# Recognition of a Micrococcaceae acyl-CoA thioesterase by a nanobody

The surface covered by this nanobody lay mostly toward the C-terminal end of its target, an acyl-CoA thioesterase from Micrococcaceae. Loops presented a patch of aromatic and aliphatic side chains, bordered by polar and charged residues from strands and helices. All structures and effects described here came from computational prediction, and binding was never measured.

Target sequence: MTAPLTREYRAALGDVDAAGVIYFAAVFRWHEAGLSEWLIRDYEPLSHILAKGFGLPVVACSADYSDGIALDDLLQLTSRVSEIGTTSFVFETTITREGSPACSVRTKHVWTHRTDHDGFRSLPLPQGLRQSLEASNGSKGS

Starting nanobody: QVQLQESGGGLVQAGGSLRLSCAASGSISSDDYMGWYRQAPGKQREFVAISDGVSPDYAGSVKGRFTISRDNAKNTVYLQMNSLEPEDTAVYYCNVIQPGSEYWGQGTQVTVSA

This is the structural model for those sequences.
């Protein structure tokens, strides 16, 4: 089992709206940064995956907001793999402030290869990626 | 480099079966993808089946009727096609996907008569 990926982040001016609270979509950027770091740590960088003709497009996303996040809040972002399919997986980030849940974010990613028409087609997860995903899926909760 | 040779196509009546084979020359890893696509006259090439040696995946229109398998010792992928329908008539192409590379065979004709 690999440990969940945990990062600290301080909400900055570029993350907030005119009311001084985070713009709702900011959490997805933080989440995506976490996936990028997870790939570097546990598989291979996204840039290398793309150069090989593969991809990890998002096919579904959601977020649940349980508490407000404001400018200058110090956040802990904990990311893990929560579901693994034949061609897909779900990446999930839990955001806490001072130990209390504030938001959860989920994206479903599909492993793809570029087609002749500059589109993509889904493929079974490569064995190395599946192994890394399975190791992360066994993490115990916060 | 990888070169692909399909065989096993032919004429068959609806409800019949065929087994396609595709032999790969060159170096194939167990982690590479080997699969099948098809193209009917006047249509775009479409996905049929693919295998990474562990987890096969199928197009919905063939699931339950077609089975992909591999013989890694022979660098060969097979497509067992059962309960064939006239709509399965097409040129079937073998495909191999490796990191940074994609290879195609010349195709083999499958014709399913009513």
């Amino acid at each position: 089992m690999t440990a969940p990926l945990t990062r600290e982040y301080r909400a900055a001016l570029g993350d907030v709206d005119a009311a001084g609270v985070i713009y709702f979509a900011a959490v997805f950027r933080w989440h995506e940064a976490g996936l990028s770091e997870w790939l570097i740590r546990d598989y291979e960088p996204l840039s290398h995956i793309l150069a090989k003709g593969f991809g990890l497009p998002v096919v579904a996303c959601s977020a649940d907001y349980s508490d407000g996040i404001a400018l200058d809040d110090l956040l802990q972002l904990t990311s893990r793999v929560s579901e693994i399919g034949t061609t897909s997986f779900v990446f999930e980030t839990t955001i806490t402030r001072e130990g209390s849940p504030a938001c959860s974010v989920r994206t479903k990613h599909v492993w793809t290869h570029r087609t002749d028409h500059d589109g993509f087609r889904s493929l079974p997860l490569p064995q190395g990626l599946r192994q890394s995903l399975e190791a992360s899926n066994g993490s115990k909760g916060s | 480099q990888v070169q692909l040779q399909e065989s096993g196509g032919g004429l068959v009546q609806a409800g019949g079966s065929l087994r396609l084979s595709c032999a790969a020359s060159g170096s194939i890893s167990s982690d590479d993808y080997m699969g099948w696509y098809r193209q009917a006259p006047g249509k775009q090439r479409e996905f049929v089946a693919i295998s990474d040696g562990v987890s096969p995946d199928y197009a919905g229109s063939v699931k339950g009727r077609f089975t992909i398998s591999r013989d890694n010792a022979k660098n060969t992928v097979y497509l067992q096609m059962n309960s064939l329908e006239p709509e399965d008539t097409a040129v079937y192409y073998c495909n191999v996907i490796q990191p940074g590379s994609e290879y195609w065979g010349q195709g083999t004709q499958v014709t399913v008569s009513a």

Residues are numbered sequentially along each chain, without an antibody numbering scheme. Each mutant was built on and compared with the reference, meaning the best design up to that point, beginning with the starting nanobody.

## 1. Tyr33→Leu and Pro99→Leu

Combining Tyr33→Leu in CDR1 with Pro99→Leu in CDR3 greatly reduced predicted binding. Tyr33 had rested against the target's Phe54, Leu123 and Pro124 while hydrogen bonding to Trp111 and the Pro124 backbone, and Pro99 had touched target Lys52. The mutant could not be placed reliably. Leucine lacks tyrosine's ring and hydroxyl, a plausible cause, although the two substitutions were not separated.

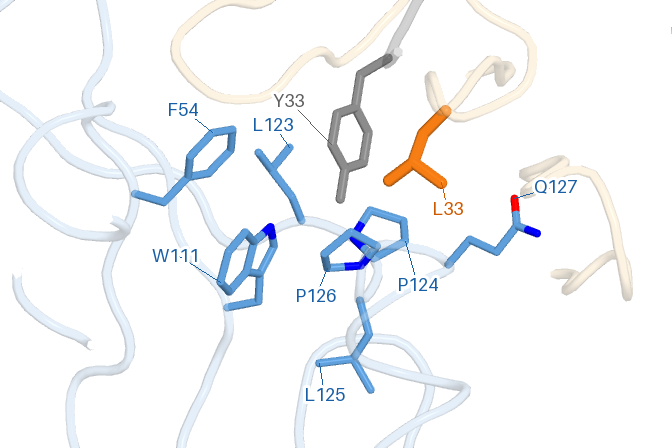
Tyr33→Leu near target Phe54, Trp111, Leu123 and Pro124, with the old side chain gray, the new one orange and target residues blue. The close-ups each come from a single predicted structure, whose polar contacts are dashed; the text counts only contacts that most of the models share.

## 2. Tyr33→Ile and Ile50→Trp

The mutant carrying Tyr33→Ile and, in CDR2, Ile50→Trp came out far behind in the prediction. Both original residues had contacted target Leu123 and Pro124, and no dependable complex emerged without them. Lost hydrogen bonds, crowding by tryptophan, or both may have been responsible.

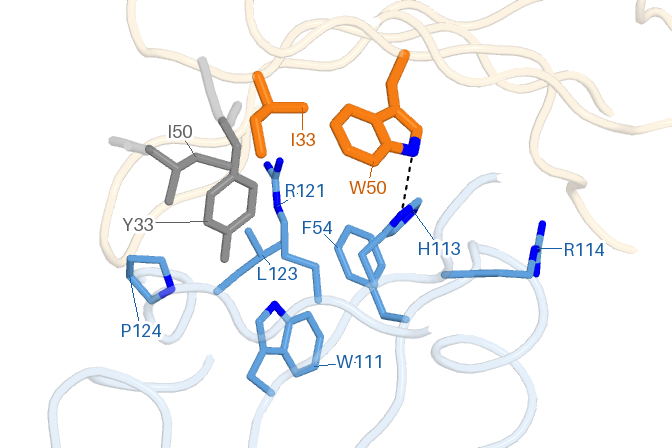
Tyr33→Ile and Ile50→Trp with target Phe54, Trp111, Leu123 and Pro124.

## 3. Pro56→Tyr

Pro56→Tyr in CDR2 was computed to be favorable, and this mutant became the reference. Proline had only grazed target Thr86, whereas tyrosine brushed both Thr86 and Pro124. Elsewhere, nanobody Glu102 gained a salt bridge to target Arg121. Such light local contacts suggested an indirect benefit, perhaps from relaxing the backbone constraint of proline.

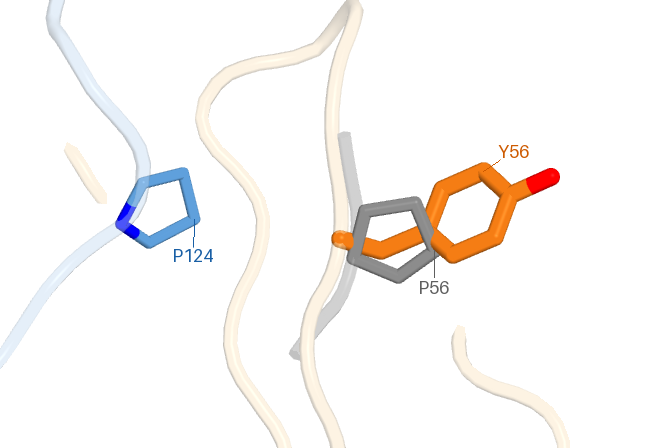
Pro56→Tyr beside target Pro124.

## 4. Val54→Trp

With Val54→Trp in CDR2, predicted binding fell sharply. Tryptophan met target Gln127 as valine had, but the nanobody shifted, losing the backbone hydrogen bond between its Asp52 and Gln127 as well as the Glu102 salt bridge. The large ring probably could not fit against this helix without displacing the binder.

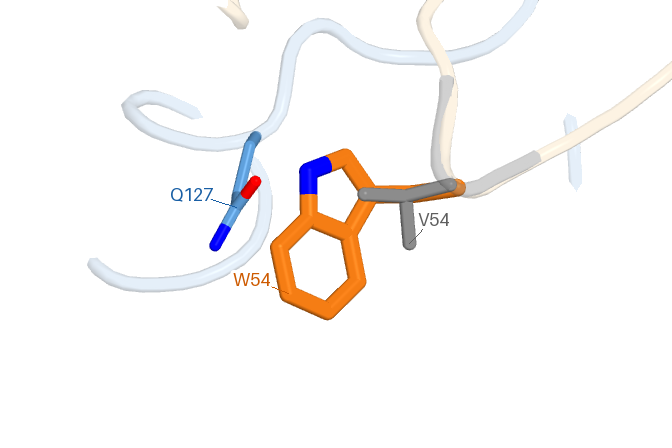
Val54→Trp beside target Gln127.

## 5. Ile50→Gly

Ile50→Gly was computed to be strongly unfavorable. Isoleucine had lain against target Pro124, and the mutant had no well-defined position on the target. Glycine removes that nonpolar surface and loosens the backbone, so both the contact and the support for CDR2 may have suffered.

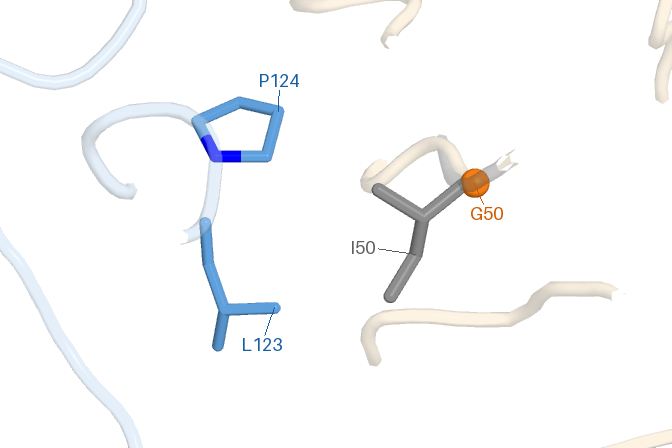
Ile50→Gly, overlaid on the reference pose, with target Leu123 and Pro124.

## 6. Ser55→Tyr

Ser55→Tyr in CDR2 left predicted binding essentially unchanged and was not retained. Serine had contacted target Pro124, and tyrosine also reached Thr86 and Arg130. Nanobody framework residues Arg45 and Phe47 gained contacts with target His117 and Arg121, respectively, but the Glu102 salt bridge disappeared. The gains and the loss may have cancelled.

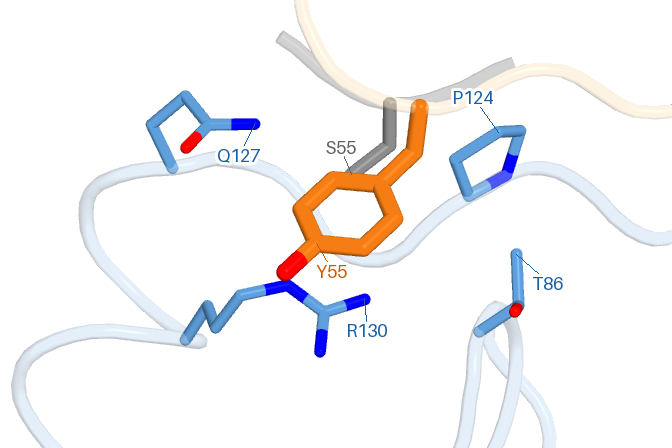
Ser55→Tyr among target Thr86, Pro124, Gln127 and Arg130.

## 7. Ile97→Leu

Ile97→Leu in CDR3 came out behind in the prediction. Both isomers touched target Phe54, His113 and Leu123, so the contacts did not explain the difference. A side chain branched at the β-carbon, as isoleucine is, may have suited the site better.

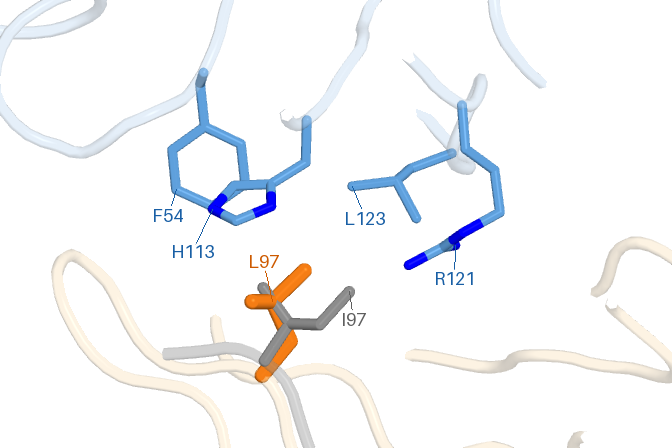
Ile97→Leu with target Phe54, His113 and Leu123.

## 8. Asp57→Met

Asp57→Met in CDR2 improved predicted binding and joined Tyr56 in the reference. Old and new side chains both lay against target Pro124. A flexible, nonpolar methionine was probably a better neighbor for the proline ring than a carboxylate, which is costly to strip of water.

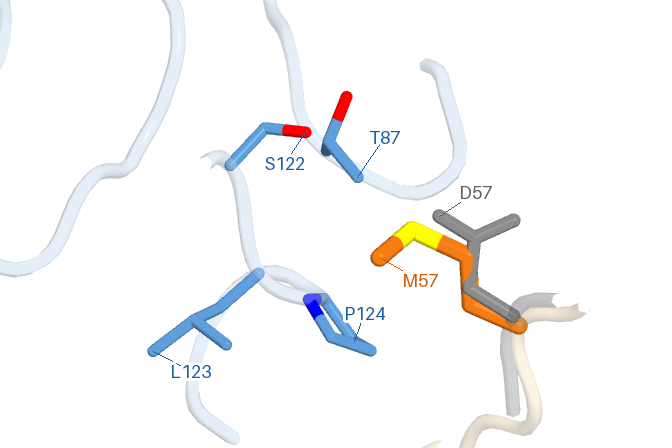
Asp57→Met near target Thr87, Leu123 and Pro124.

## 9. Tyr33→Asp and Asn95→Asp

Pairing Tyr33→Asp with Asn95→Asp in CDR3 was computed to be highly unfavorable. In the reference, Asn95 hydrogen bonded to target Arg121, but the mutant's placement was too uncertain to assign contacts. Aspartate could in principle pair with that arginine, yet at position 33 it replaced a ring with a charge beside a nonpolar patch. The share of each substitution remained unknown.

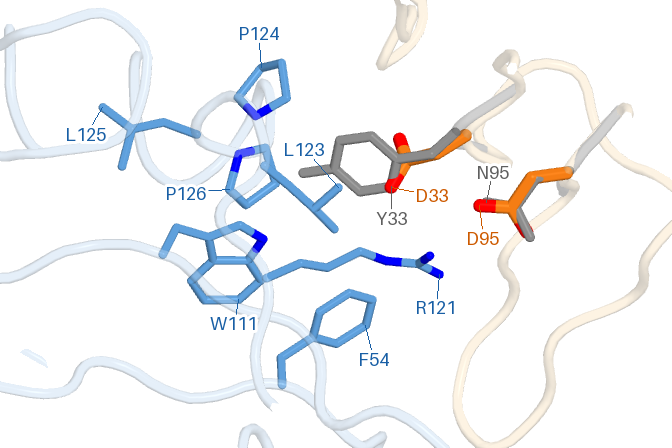
Tyr33→Asp and Asn95→Asp, overlaid on the reference pose, with target Phe54, Trp111, Arg121 and Pro124.

## 10. Ser55→Thr and Ile97→Val

Together, Ser55→Thr and Ile97→Val came out ahead in the prediction, and both were carried forward. Threonine preserved the contact with target Pro124. Valine still met target Phe54 and His113 but no longer reached Leu123, which also lost its contact with nanobody Ile50. The contacts offered no clear reason for the gain. Both new residues are small and β-branched, which may have aided the fit, but neither could be credited alone.

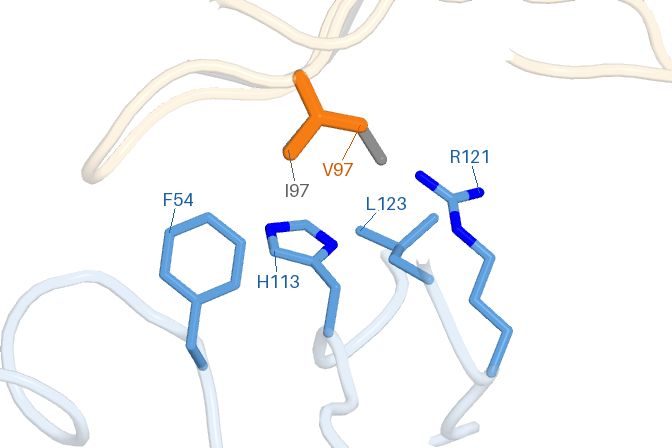
Ile97→Val with target Phe54, His113 and Leu123.

## 11. Tyr33→Met and Glu102→Arg

Tyr33→Met with Glu102→Arg in CDR3 severely reduced predicted binding. Glu102 had touched target His113 and bridged to Arg121, despite lying near the like-charged Asp116. No trustworthy arrangement was found for the mutant. Arginine might have complemented Asp116 but would be expected to repel Arg121, and methionine cannot reproduce tyrosine's hydrogen bonds, so either change could have contributed.

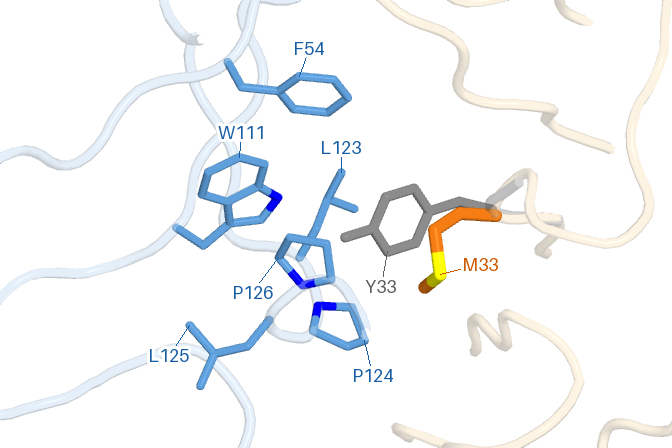
Tyr33→Met near target Phe54, Trp111, Leu123 and Pro124.

## 12. Pro99→Arg and Gly100→Tyr

The adjacent CDR3 substitutions Pro99→Arg and Gly100→Tyr put the mutant far behind in the prediction. Arginine kept proline's contact with target Lys52 but brought two positive charges together. Tyrosine touched target Ala51 and Lys52, without the backbone-to-backbone hydrogen bond that glycine had made to Lys52. Repulsion and the missing bond may have outweighed the added contacts, including a restored one between nanobody Ile50 and target Leu123.

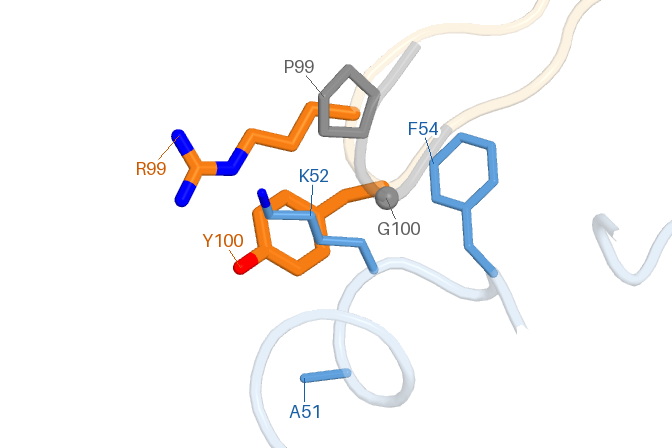
Pro99→Arg and Gly100→Tyr with target Ala51, Lys52 and Phe54.

## 13. Asp52→Ile and Asn95→Gly

Asp52→Ile in CDR2, combined with Asn95→Gly, was computed to be very unfavorable. Isoleucine contacted target Pro126 in place of the hydrogen bond to Gln127, and glycine offered no lasting replacement for the bond to target Arg121. The nanobody moved, breaking the hydrogen bond from its Tyr37 to Arg121 and separating its Val54 from Gln127. Nanobody Glu102 drew away from target Asp116, but this relief apparently did not offset the losses.

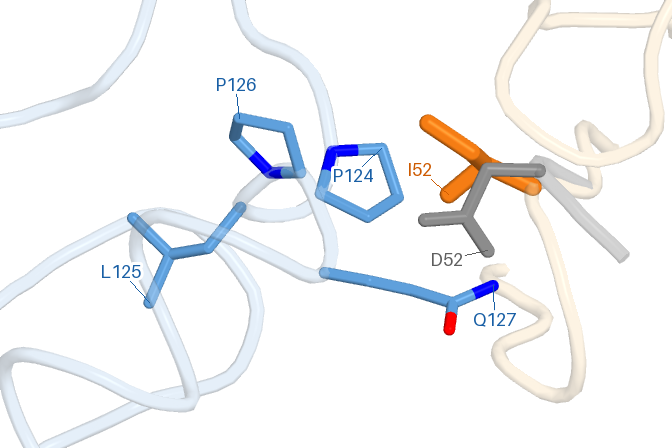
Asp52→Ile near target Pro124, Pro126 and Gln127.

## 14. Gly100→Glu

Gly100→Glu reduced predicted binding. The backbone hydrogen bond to target Lys52 survived, and glutamate added a contact with that residue, though no salt bridge. These contacts did not account for the decline. Glycine may have permitted a loop conformation less accessible to other residues.

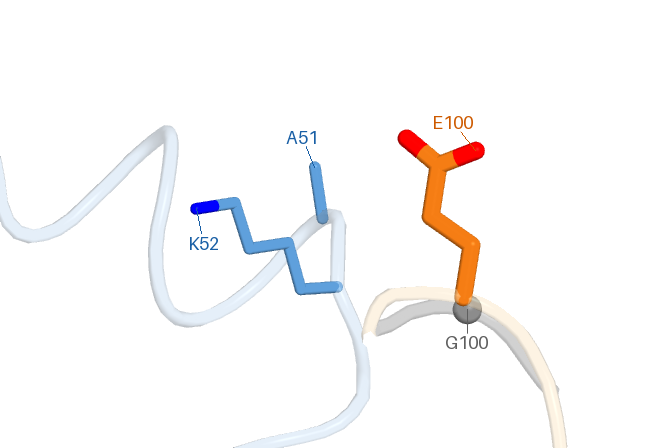
Gly100→Glu beside target Ala51 and Lys52.

## 15. Tyr33→Leu and Asp52→Gln

With Tyr33→Leu and Asp52→Gln, the mutant fell far behind in the prediction. The original residues had supplied hydrogen bonds to target Trp111, Pro124 and Gln127, and no credible binding mode remained. Loss of the tyrosine was again a likely factor, although glutamine's effect was not isolated.

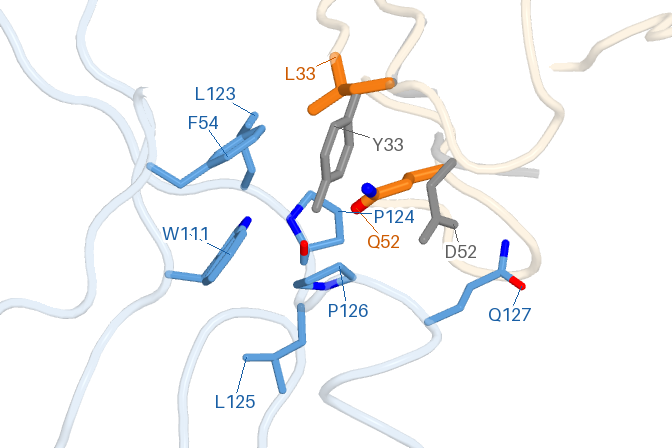
Tyr33→Leu and Asp52→Gln, overlaid on the reference pose, with target Phe54, Trp111, Pro124 and Gln127.

## The resulting design and the target's preferences

The best design was mutant 10, carrying Ser55→Thr, Pro56→Tyr, Asp57→Met and Ile97→Val. It came out far ahead of the starting nanobody in the prediction, with an interface modelled at moderate confidence.

Final nanobody: QVQLQESGGGLVQAGGSLRLSCAASGSISSDDYMGWYRQAPGKQREFVAISDGVTYMYAGSVKGRFTISRDNAKNTVYLQMNSLEPEDTAVYYCNVVQPGSEYWGQGTQVTVSA

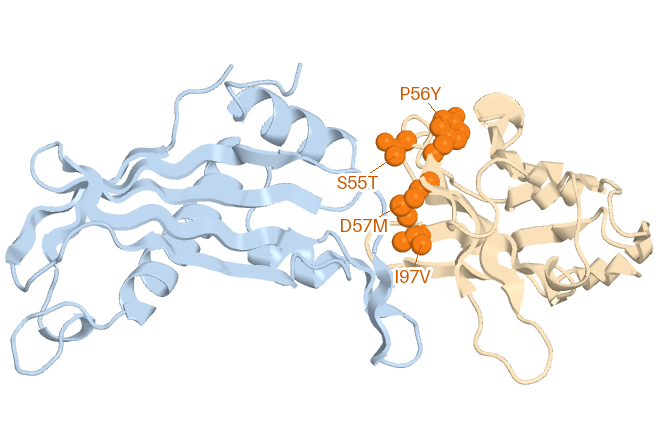
The final complex, with the target pale blue, the nanobody pale orange and side chains that differ from the start as orange spheres.

The predictions favored a binder with Tyr33 on the target's Phe54, Leu123 and Pro124 patch, supplying both an aromatic ring and hydrogen bonds. Every mutant lacking it lost a reliable placement, although each carried a second substitution. Around target Pro124, they favored nonpolar Ile50 and Met57, the latter also reaching target Thr86 and Thr87 in the final model, and tyrosine over proline at 56. Small β-branched residues at 55 and 97 were favored as a pair, with Val97 facing target Phe54 and His113.

At the polar border, the preferred model engaged target Arg121 through Tyr37, Asn95 and Glu102, target Gln127 through Asp52 and a compact Val54, and target Lys52 through Pro99 and Gly100. The predictions argued against glycine at binder position 50, tryptophan at 54, leucine at 97, glutamate at 100 and, less directly, a positive charge beside target Lys52. Added contacts alone did not ensure better predicted binding, and the favored designs all refined the nonpolar fit while keeping the surrounding polar bonds intact.